Scientist: How does a nanobody grip a site made largely of loops, where exposed backbone needs hydrogen-bond partners and nonpolar side chains lie among charged ones? That is the problem on this GntR family transcriptional regulator from Dietzia psychralcaliphila.

The target sequence is: MSLAVDPASAEPPFRQLKGQIVEGVKRGALTPGTRLPAVRKLAEEVGVSTATAAKVYRELEESGVLEGRGRSGTFVSAADLPGSVLARAAEEFAERAAGSGFGAEEAVAAVRNAFGNLG

The starting nanobody is: QVQLQESGGGLVQAGGSLRLSCAASAALSDLWMVGWYRQAPGKERAAAAAAHRDGPPYAADSVKGRFTISRDNAKNTVYLQMNSLKPEDTAVYYCAALRGIFAESLYWGQGTQVTVSS

Predicted structure:
Amino acid sequence: MSLAVDPASAEPPFRQLKGQIVEGVKRGALTPGTRLPAVRKLAEEVGVSTATAAKVYRELEESGVLEGRGRSGTFVSAADLPGSVLARAAEEFAERAAGSGFGAEEAVAAVRNAFGNLG
Amino acid sequence: QVQLQESGGGLVQAGGSLRLSCAASAALSDLWMVGWYRQAPGKERAAAAAAHRDGPPYAADSVKGRFTISRDNAKNTVYLQMNSLKPEDTAVYYCAALRGIFAESLYWGQGTQVTVSS
Repeated sequence: MSLAVDPASAEPPFRQLKGQIVEGVKRGALTPGTRLPAVRKLAEEVGVSTATAAKVYRELEESGVLEGRGRSGTFVSAADLPGSVLARAAEEFAERAAGSGFGAEEAVAAVRNAFGNLG
Repeated sequence: QVQLQESGGGLVQAGGSLRLSCAASAALSDLWMVGWYRQAPGKERAAAAAAHRDGPPYAADSVKGRFTISRDNAKNTVYLQMNSLKPEDTAVYYCAALRGIFAESLYWGQGTQVTVSS
């Protein structure tokens, strides 16, 4: 019953799986403290390589969506996630932009341009 | 398919307590999570508390220390003990269950009204 990667999609399997986890967190289906499957089990369930599954977990841990607990496993972060993920990303960007001498208006314009290029 | 039946809502004075029950049609061991979501007037539905099969329980910051979630596996029932109730806890409370970790949607109960008067 778990969602699987759509091989006919133009979106790479890694990005599809990452997006599905983020969506589950944002809509509240994956509450903070939810334990995720081990990398090998995730890969088996969705039909991707263990390297792909490991990359998904690693990147979501880096962005703060997931939290690694060593041998205990990987868990949905306790932070309040829809606002927390965006806020954390914005803080990191603002620090880098300010450190390079850019102001807030310049940083906002750059973000808007980046979203325009995605479309 | 999972069917969920809530009970225990009602009217209570501020500072009072209520206990909500959610009976599931599936064994709780087959459900990744059973939890309580609430929708206050004019607000979006949000998770209040959740019991995970494999992990610690969750409680939203607004209810931490006041709401306690528990399970009775023999009866396939999850309980929400709500203490020190405040008028802002007034909402429709929905039981919800997640059968698998990547399920596309939660299974929902019909909801039970909780009204806290000042």

Colleague: Every structure and binding change here is calculated from modelled interfaces, with nothing measured. Numbering is sequential along each chain, without an antibody scheme. Initially, the binder's CDR2 lies against the target's Thr31 to Thr34 loop, while CDR3 touches target residues including Ala29, Pro37 and Leu42.

Scientist: What does p.Ala103Ser do in CDR3?

Colleague: It is predicted to be severely damaging. Binder Ala103 has no stable target contact, yet with serine the model cannot place the nanobody reliably. The contacts don't explain why.

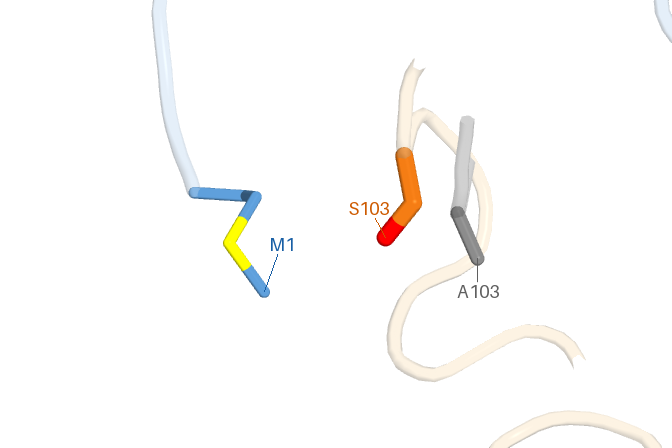
The p.Ala103Ser site near target Met1, with the old side chain gray, the new one orange and target residues blue. Only one of the repeated predictions is pictured each time, with dashes for its possible hydrogen bonds; the discussion ignores those that don't recur across predictions.

Scientist: And p.Ser105Lys, in the same loop?

Colleague: Computed binding goes down sharply. The serine has no lasting contact to lose, but the lysine mutant finds no convincing pose. Added positive charge may be responsible.

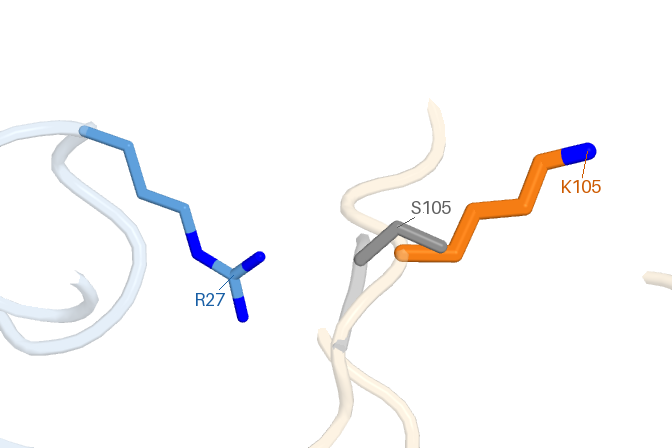
The p.Ser105Lys site with target Arg27.

Scientist: What about p.Leu106Gly?

Colleague: The predicted damage is large. This CDR3 leucine rests on target Ala29, and with glycine the binding position becomes uncertain. Removing the side chain probably sacrifices that packing and loosens the loop.

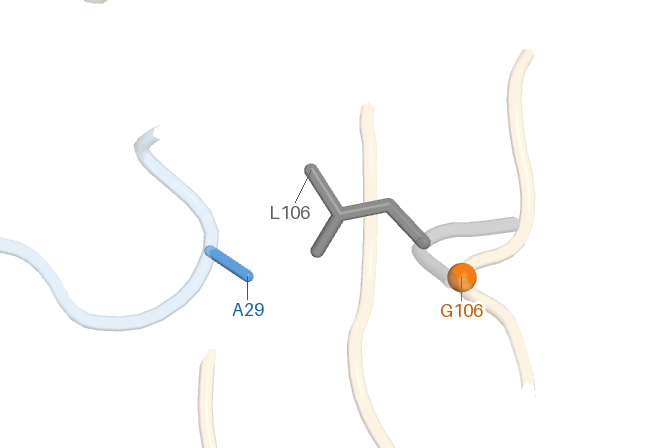
The p.Leu106Gly mutant overlaid on the earlier pose, with target Ala29.

Scientist: How does p.Glu104Tyr fare?

Colleague: It is predicted to be advantageous. The CDR3 glutamate only grazes target Arg27. Tyrosine packs against the target's Met1, Ser2, Leu3, Gly24 and Leu30, and hydrogen-bonds to the backbone of Gln20, while its own backbone pairs with that of Met1. A ring probably suits this partly nonpolar patch better than a charge. Elsewhere, binder Pro56 gains target Gly33 and Phe75, and binder Phe102 gains target Lys41, though binder Ile101 leaves target Leu30. This becomes the best design so far.

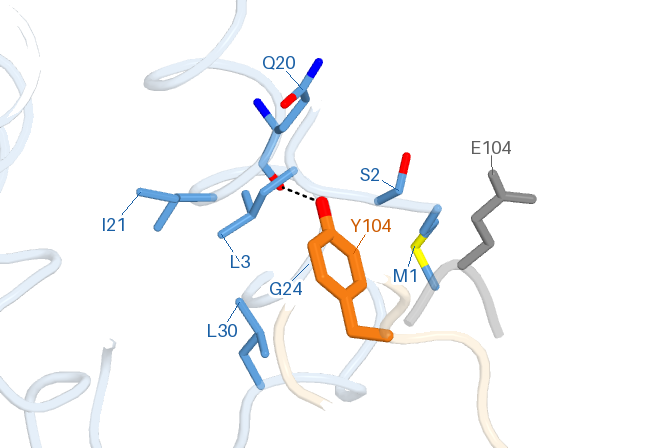
The p.Glu104Tyr site, with the old binder overlaid on the new pose, among target Met1, Ser2, Leu3, Gln20, Gly24 and Leu30.

Scientist: With Tyr104 carried forward, what does p.Tyr58Leu do in CDR2?

Colleague: Computed binding goes down steeply. Binder Tyr58 covers target Thr31 and Pro32, whereas leucine yields no dependable pose. A branched side chain may fit poorly where a flat ring lies.

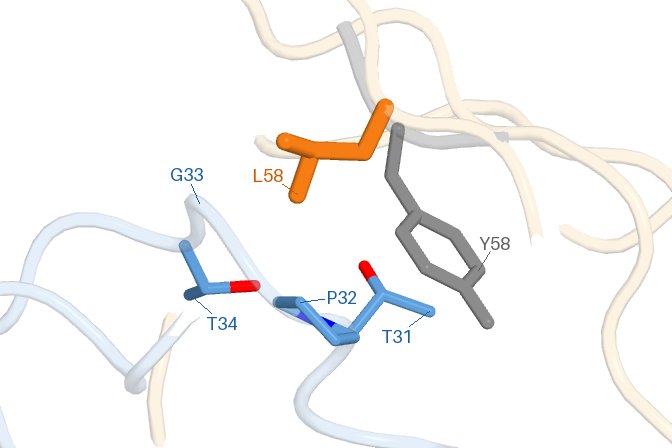
The p.Tyr58Leu mutant overlaid on the earlier pose, with target Thr31 to Thr34.

Scientist: And p.Ser105Ile?

Colleague: That is predicted to be tolerated. Both residues merely brush target Met1. Binder Phe102 loses target Val46, and binder Tyr104 loses its bond to target Gln20, with little net effect. Serine stays.

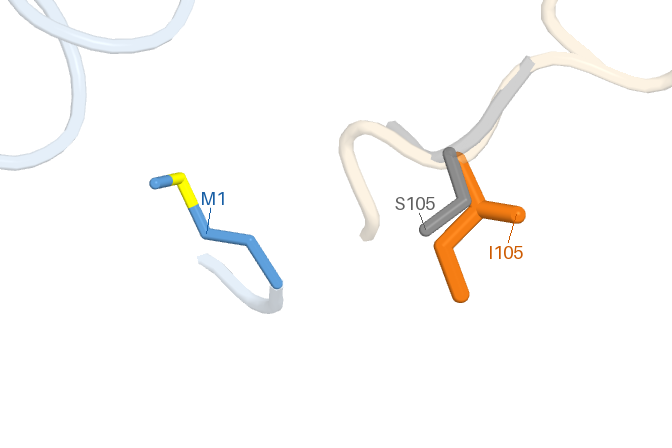
The p.Ser105Ile site with target Met1.

Scientist: What happens with p.Tyr58Glu?

Colleague: Computed binding goes down. Glutamate gives up the ring's packing and only skims target Pro32, Gly33 and Ala78. Binder His52 trades its hydrogen bond to target Thr34 for one to the Pro32 backbone, and binder Pro56 loses its packing. A new salt bridge between binder Asp54 and target Arg35 apparently cannot compensate.

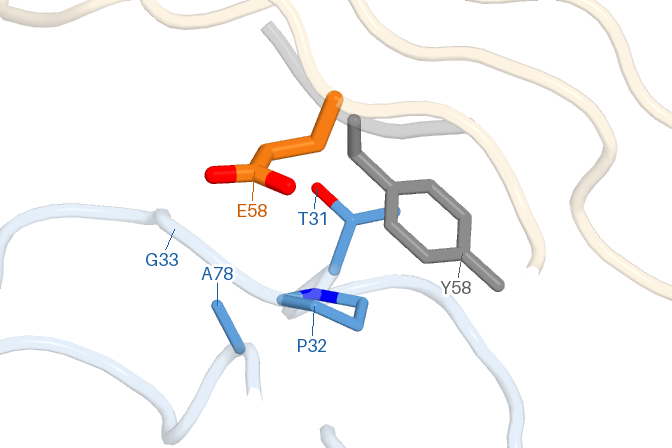
The p.Tyr58Glu site with target Thr31, Pro32, Gly33 and Ala78.

Scientist: How about p.His52Tyr, also in CDR2?

Colleague: It is predicted to be highly damaging. The histidine hydrogen-bonds to target Thr31 and Thr34 and sits against Gly33 and Thr34. With tyrosine, no reliable complex emerges, plausibly because the longer side chain cannot reproduce those bonds in that space.

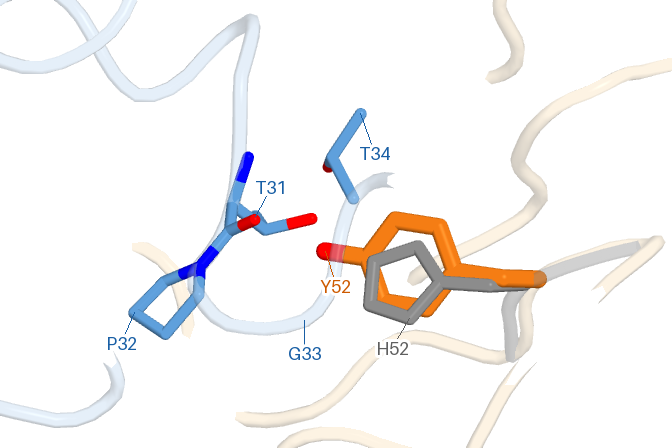
The p.His52Tyr mutant overlaid on the earlier pose, with target Thr31 to Thr34.

Scientist: And p.Tyr58Met?

Colleague: Computed binding holds about level. Methionine keeps the packing on target Pro32 but not Thr31, and binder Phe102 loses target Val46. Its flexible, uncharged chain may adapt to the proline as leucine and glutamate cannot. Tyrosine is retained.

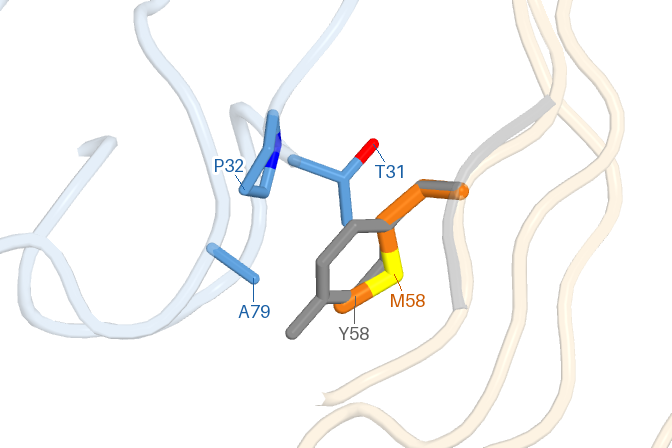
The p.Tyr58Met site with target Thr31, Pro32 and Ala79.

Scientist: Back in CDR3, what does p.Tyr104His do?

Colleague: It is predicted to be damaging. Histidine keeps the backbone bond to target Met1 but loses tyrosine's packing and its bond to Gln20. Binder Phe102 also loses a backbone bond to target Leu3, and binder Pro56 leaves target Phe75. This smaller ring may be too polar for the patch.

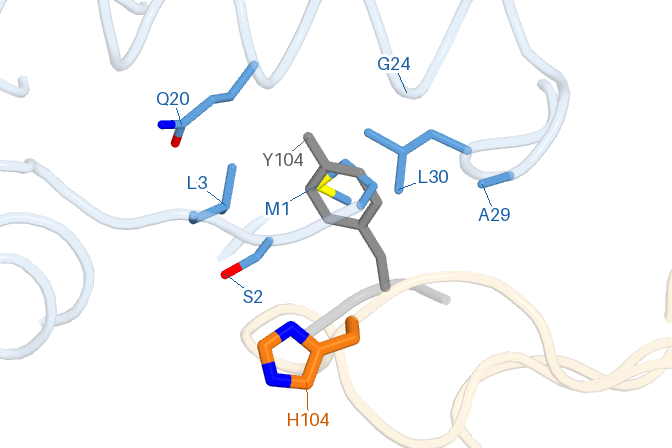
The p.Tyr104His site with target Met1, Ser2, Leu3, Gln20 and Leu30.

Scientist: And p.Tyr104Leu?

Colleague: Computed binding goes up. Leucine keeps the backbone bond to target Met1 and the packing on Met1, Ser2, Leu3 and Leu30. It lets go of target Gly24 and packs against Gln20 instead of hydrogen-bonding to it. Nonpolar fit therefore seems to matter more than the ring or its hydroxyl. This is now the best design so far.

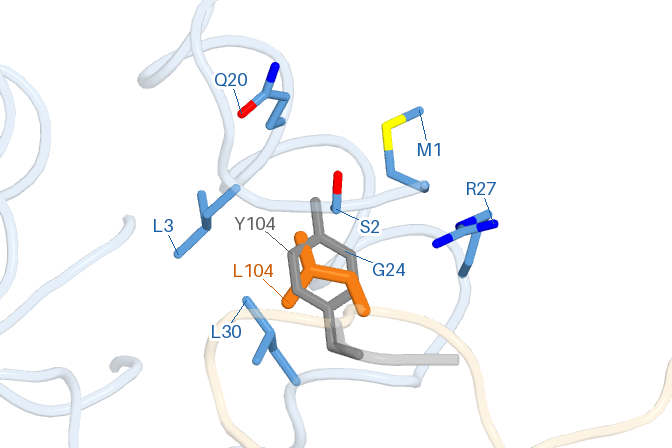
The p.Tyr104Leu site with target Met1, Ser2, Leu3, Gln20 and Leu30.

Scientist: Starting from that design, what about p.Leu104Asn?

Colleague: It is predicted to be very damaging. Leucine's packing and backbone bond vanish, leaving only glancing contact with target Met1 and Ser2. Asparagine is similar in size, so its polarity is the likely cause.

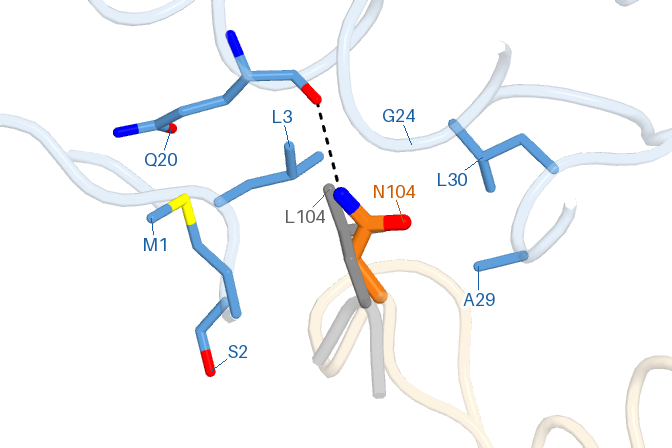
The p.Leu104Asn site with target Met1, Ser2, Leu3, Gln20 and Leu30.

Scientist: What does p.Leu98His do, at the start of CDR3?

Colleague: Computed binding goes down a long way. Leucine lightly touches target Ala29 and Leu30, while histidine hydrogen-bonds to the Ala29 backbone. Binder Ile101 and Ser105 gain contacts too. However, binder Trp32 and Asp54 lose their hold on target Arg35, and binder Phe102 loses its backbone bond to target Leu3. The new bond seems to come with a costly rearrangement.

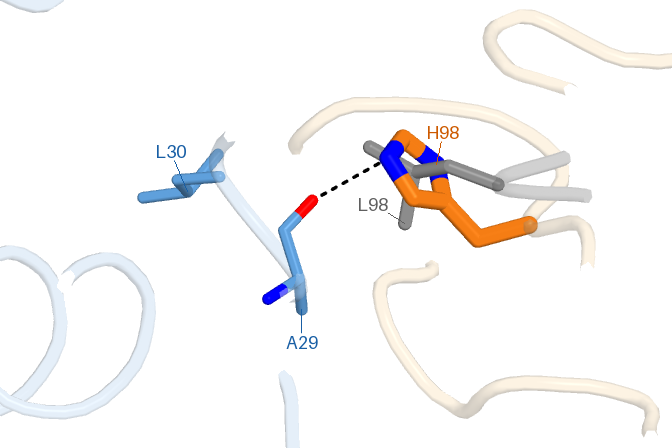
The p.Leu98His site with target Ala29 and Leu30.

Scientist: And p.Gly55Glu in CDR2?

Colleague: The prediction is heavy damage. Glycine just reaches target Gly33 and Phe75, and the glutamate mutant has no trustworthy pose. The turn may need glycine's flexibility or lack room for a side chain.

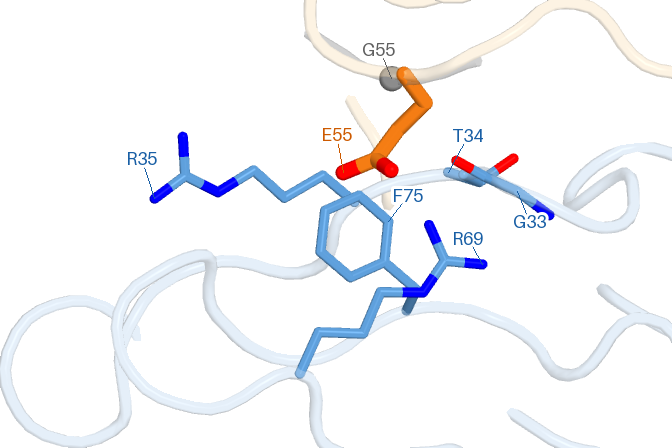
The p.Gly55Glu mutant overlaid on the earlier pose, with target Gly33, Arg35, Arg69 and Phe75.

Scientist: How does p.Leu106Pro fare?

Colleague: Computed binding goes down markedly. Proline still packs on target Ala29 as leucine does, so contacts don't account for it. Like glycine, it may disturb the CDR3 backbone.

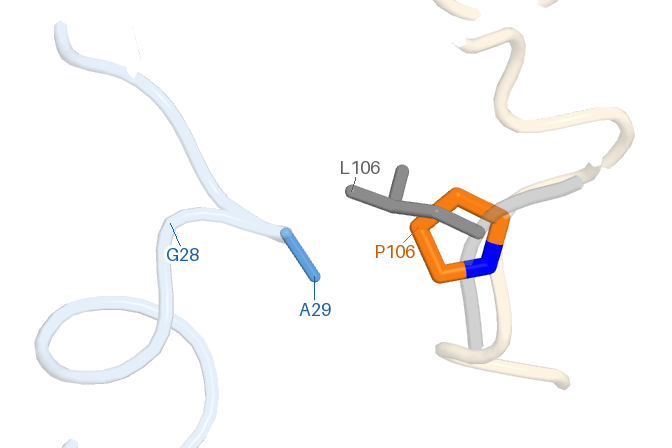
The p.Leu106Pro site with target Gly28 and Ala29.

Scientist: What about p.Asp54Tyr in CDR2?

Colleague: It is predicted to be tolerated. Either residue packs against target Arg35, suggesting that negative charge is dispensable here. Aspartate stays.

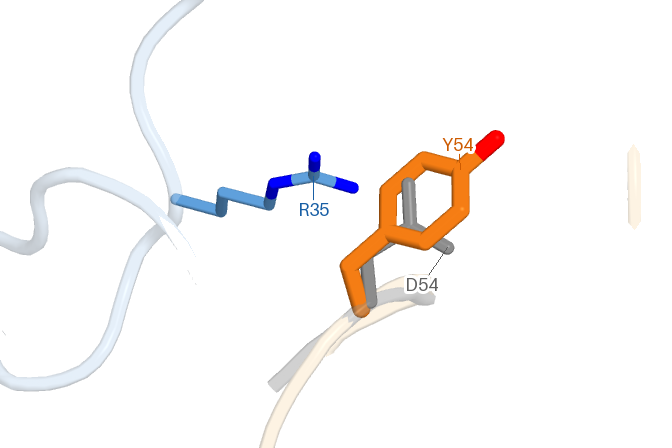
The p.Asp54Tyr site with target Arg35.

Scientist: And p.Ser105Tyr?

Colleague: Computed binding is essentially unchanged, so serine remains. Tyrosine, like serine, scarcely meets target Met1. Uncharged bulk seems acceptable here but adds no grip.

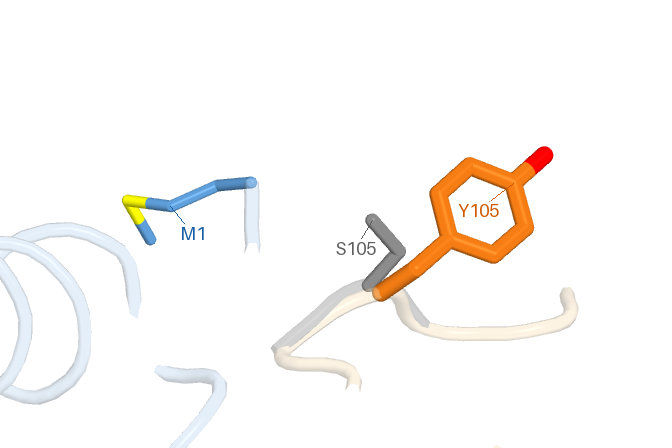
The p.Ser105Tyr site with target Met1.

Scientist: What does p.Pro56Ser do?

Colleague: It is predicted to be damaging. This CDR2 proline lies against target Gly33 and Phe75, while serine holds no persistent contact. The ring probably supplies both nonpolar surface and loop rigidity.

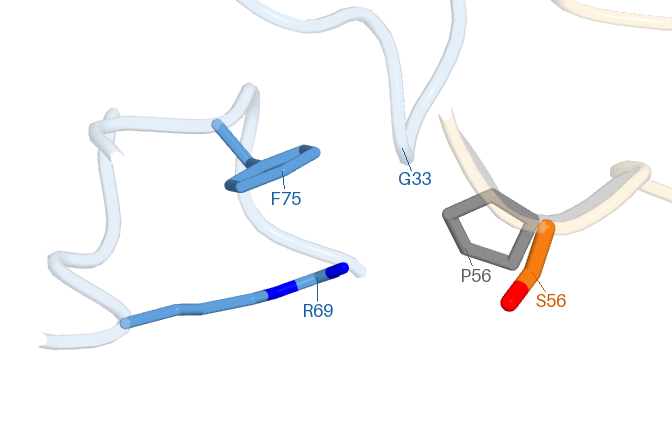
The p.Pro56Ser site with target Gly33, Arg69 and Phe75.

Scientist: And p.Phe102Leu in CDR3?

Colleague: Computed binding goes down. Phenylalanine spans target Leu3, Pro37, Lys41, Leu42, Glu45 and Val46. Leucine keeps the backbone bond to Leu3 but packs only on Leu3 and Glu45, apparently too small to fill the space beside the target's helix.

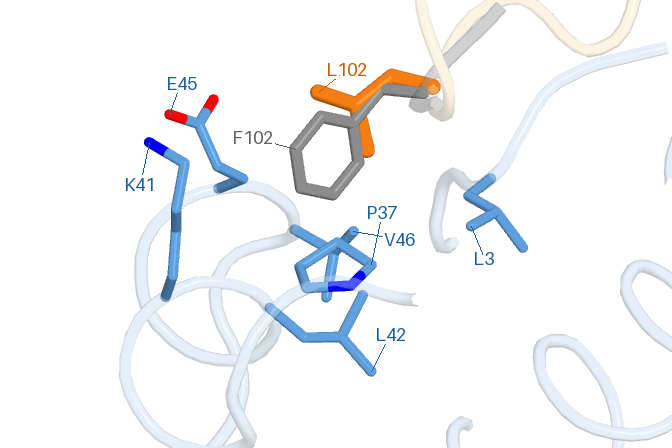
The p.Phe102Leu site with target Leu3, Pro37, Lys41, Leu42, Glu45 and Val46.

Scientist: Which design comes out best overall?

Colleague: The one with p.Glu104Leu as its only difference from the start, reached by way of tyrosine. Its predicted binding is far better, and its interface is modelled with confidence.

Its sequence is: QVQLQESGGGLVQAGGSLRLSCAASAALSDLWMVGWYRQAPGKERAAAAAAHRDGPPYAADSVKGRFTISRDNAKNTVYLQMNSLKPEDTAVYYCAALRGIFALSLYWGQGTQVTVSS

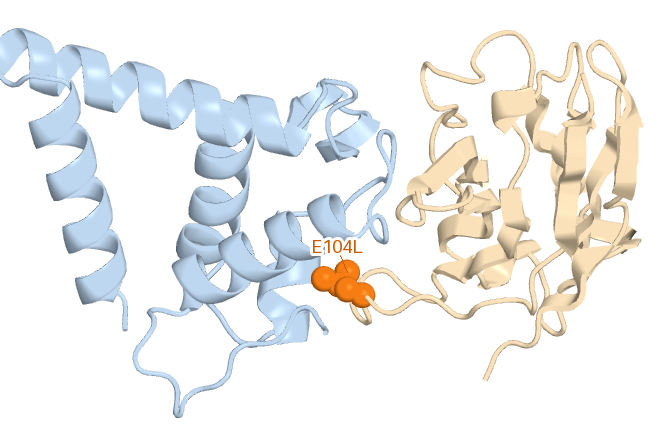
The final complex, with the target pale blue, the binder pale orange and the p.Glu104Leu side chain as orange spheres.

Scientist: So what does this target want from a binder?

Colleague: The predictions favor nonpolar CDR3 side chains supported by backbone hydrogen bonds: Leu104 against the target's N-terminus and Leu30, a large aromatic at 102 against target Pro37 and the adjoining helix, and Leu106 on target Ala29. In CDR2, they favor His52 bonding to target Thr31 and Thr34, Gly55 in the turn, Pro56 against target Phe75, and tyrosine or methionine at 58 over target Pro32. Binder Trp32 and Tyr37 also hydrogen-bond to target backbone, though neither is varied.

Binder positions 54 and 105 allow some latitude. The predictions argue against histidine, asparagine or glutamate at 104, leucine or glutamate at 58, glycine or proline at 106, and lysine at 105. They also advise care at binder Leu98 and Ala103, where little direct contact does not mean freedom to mutate.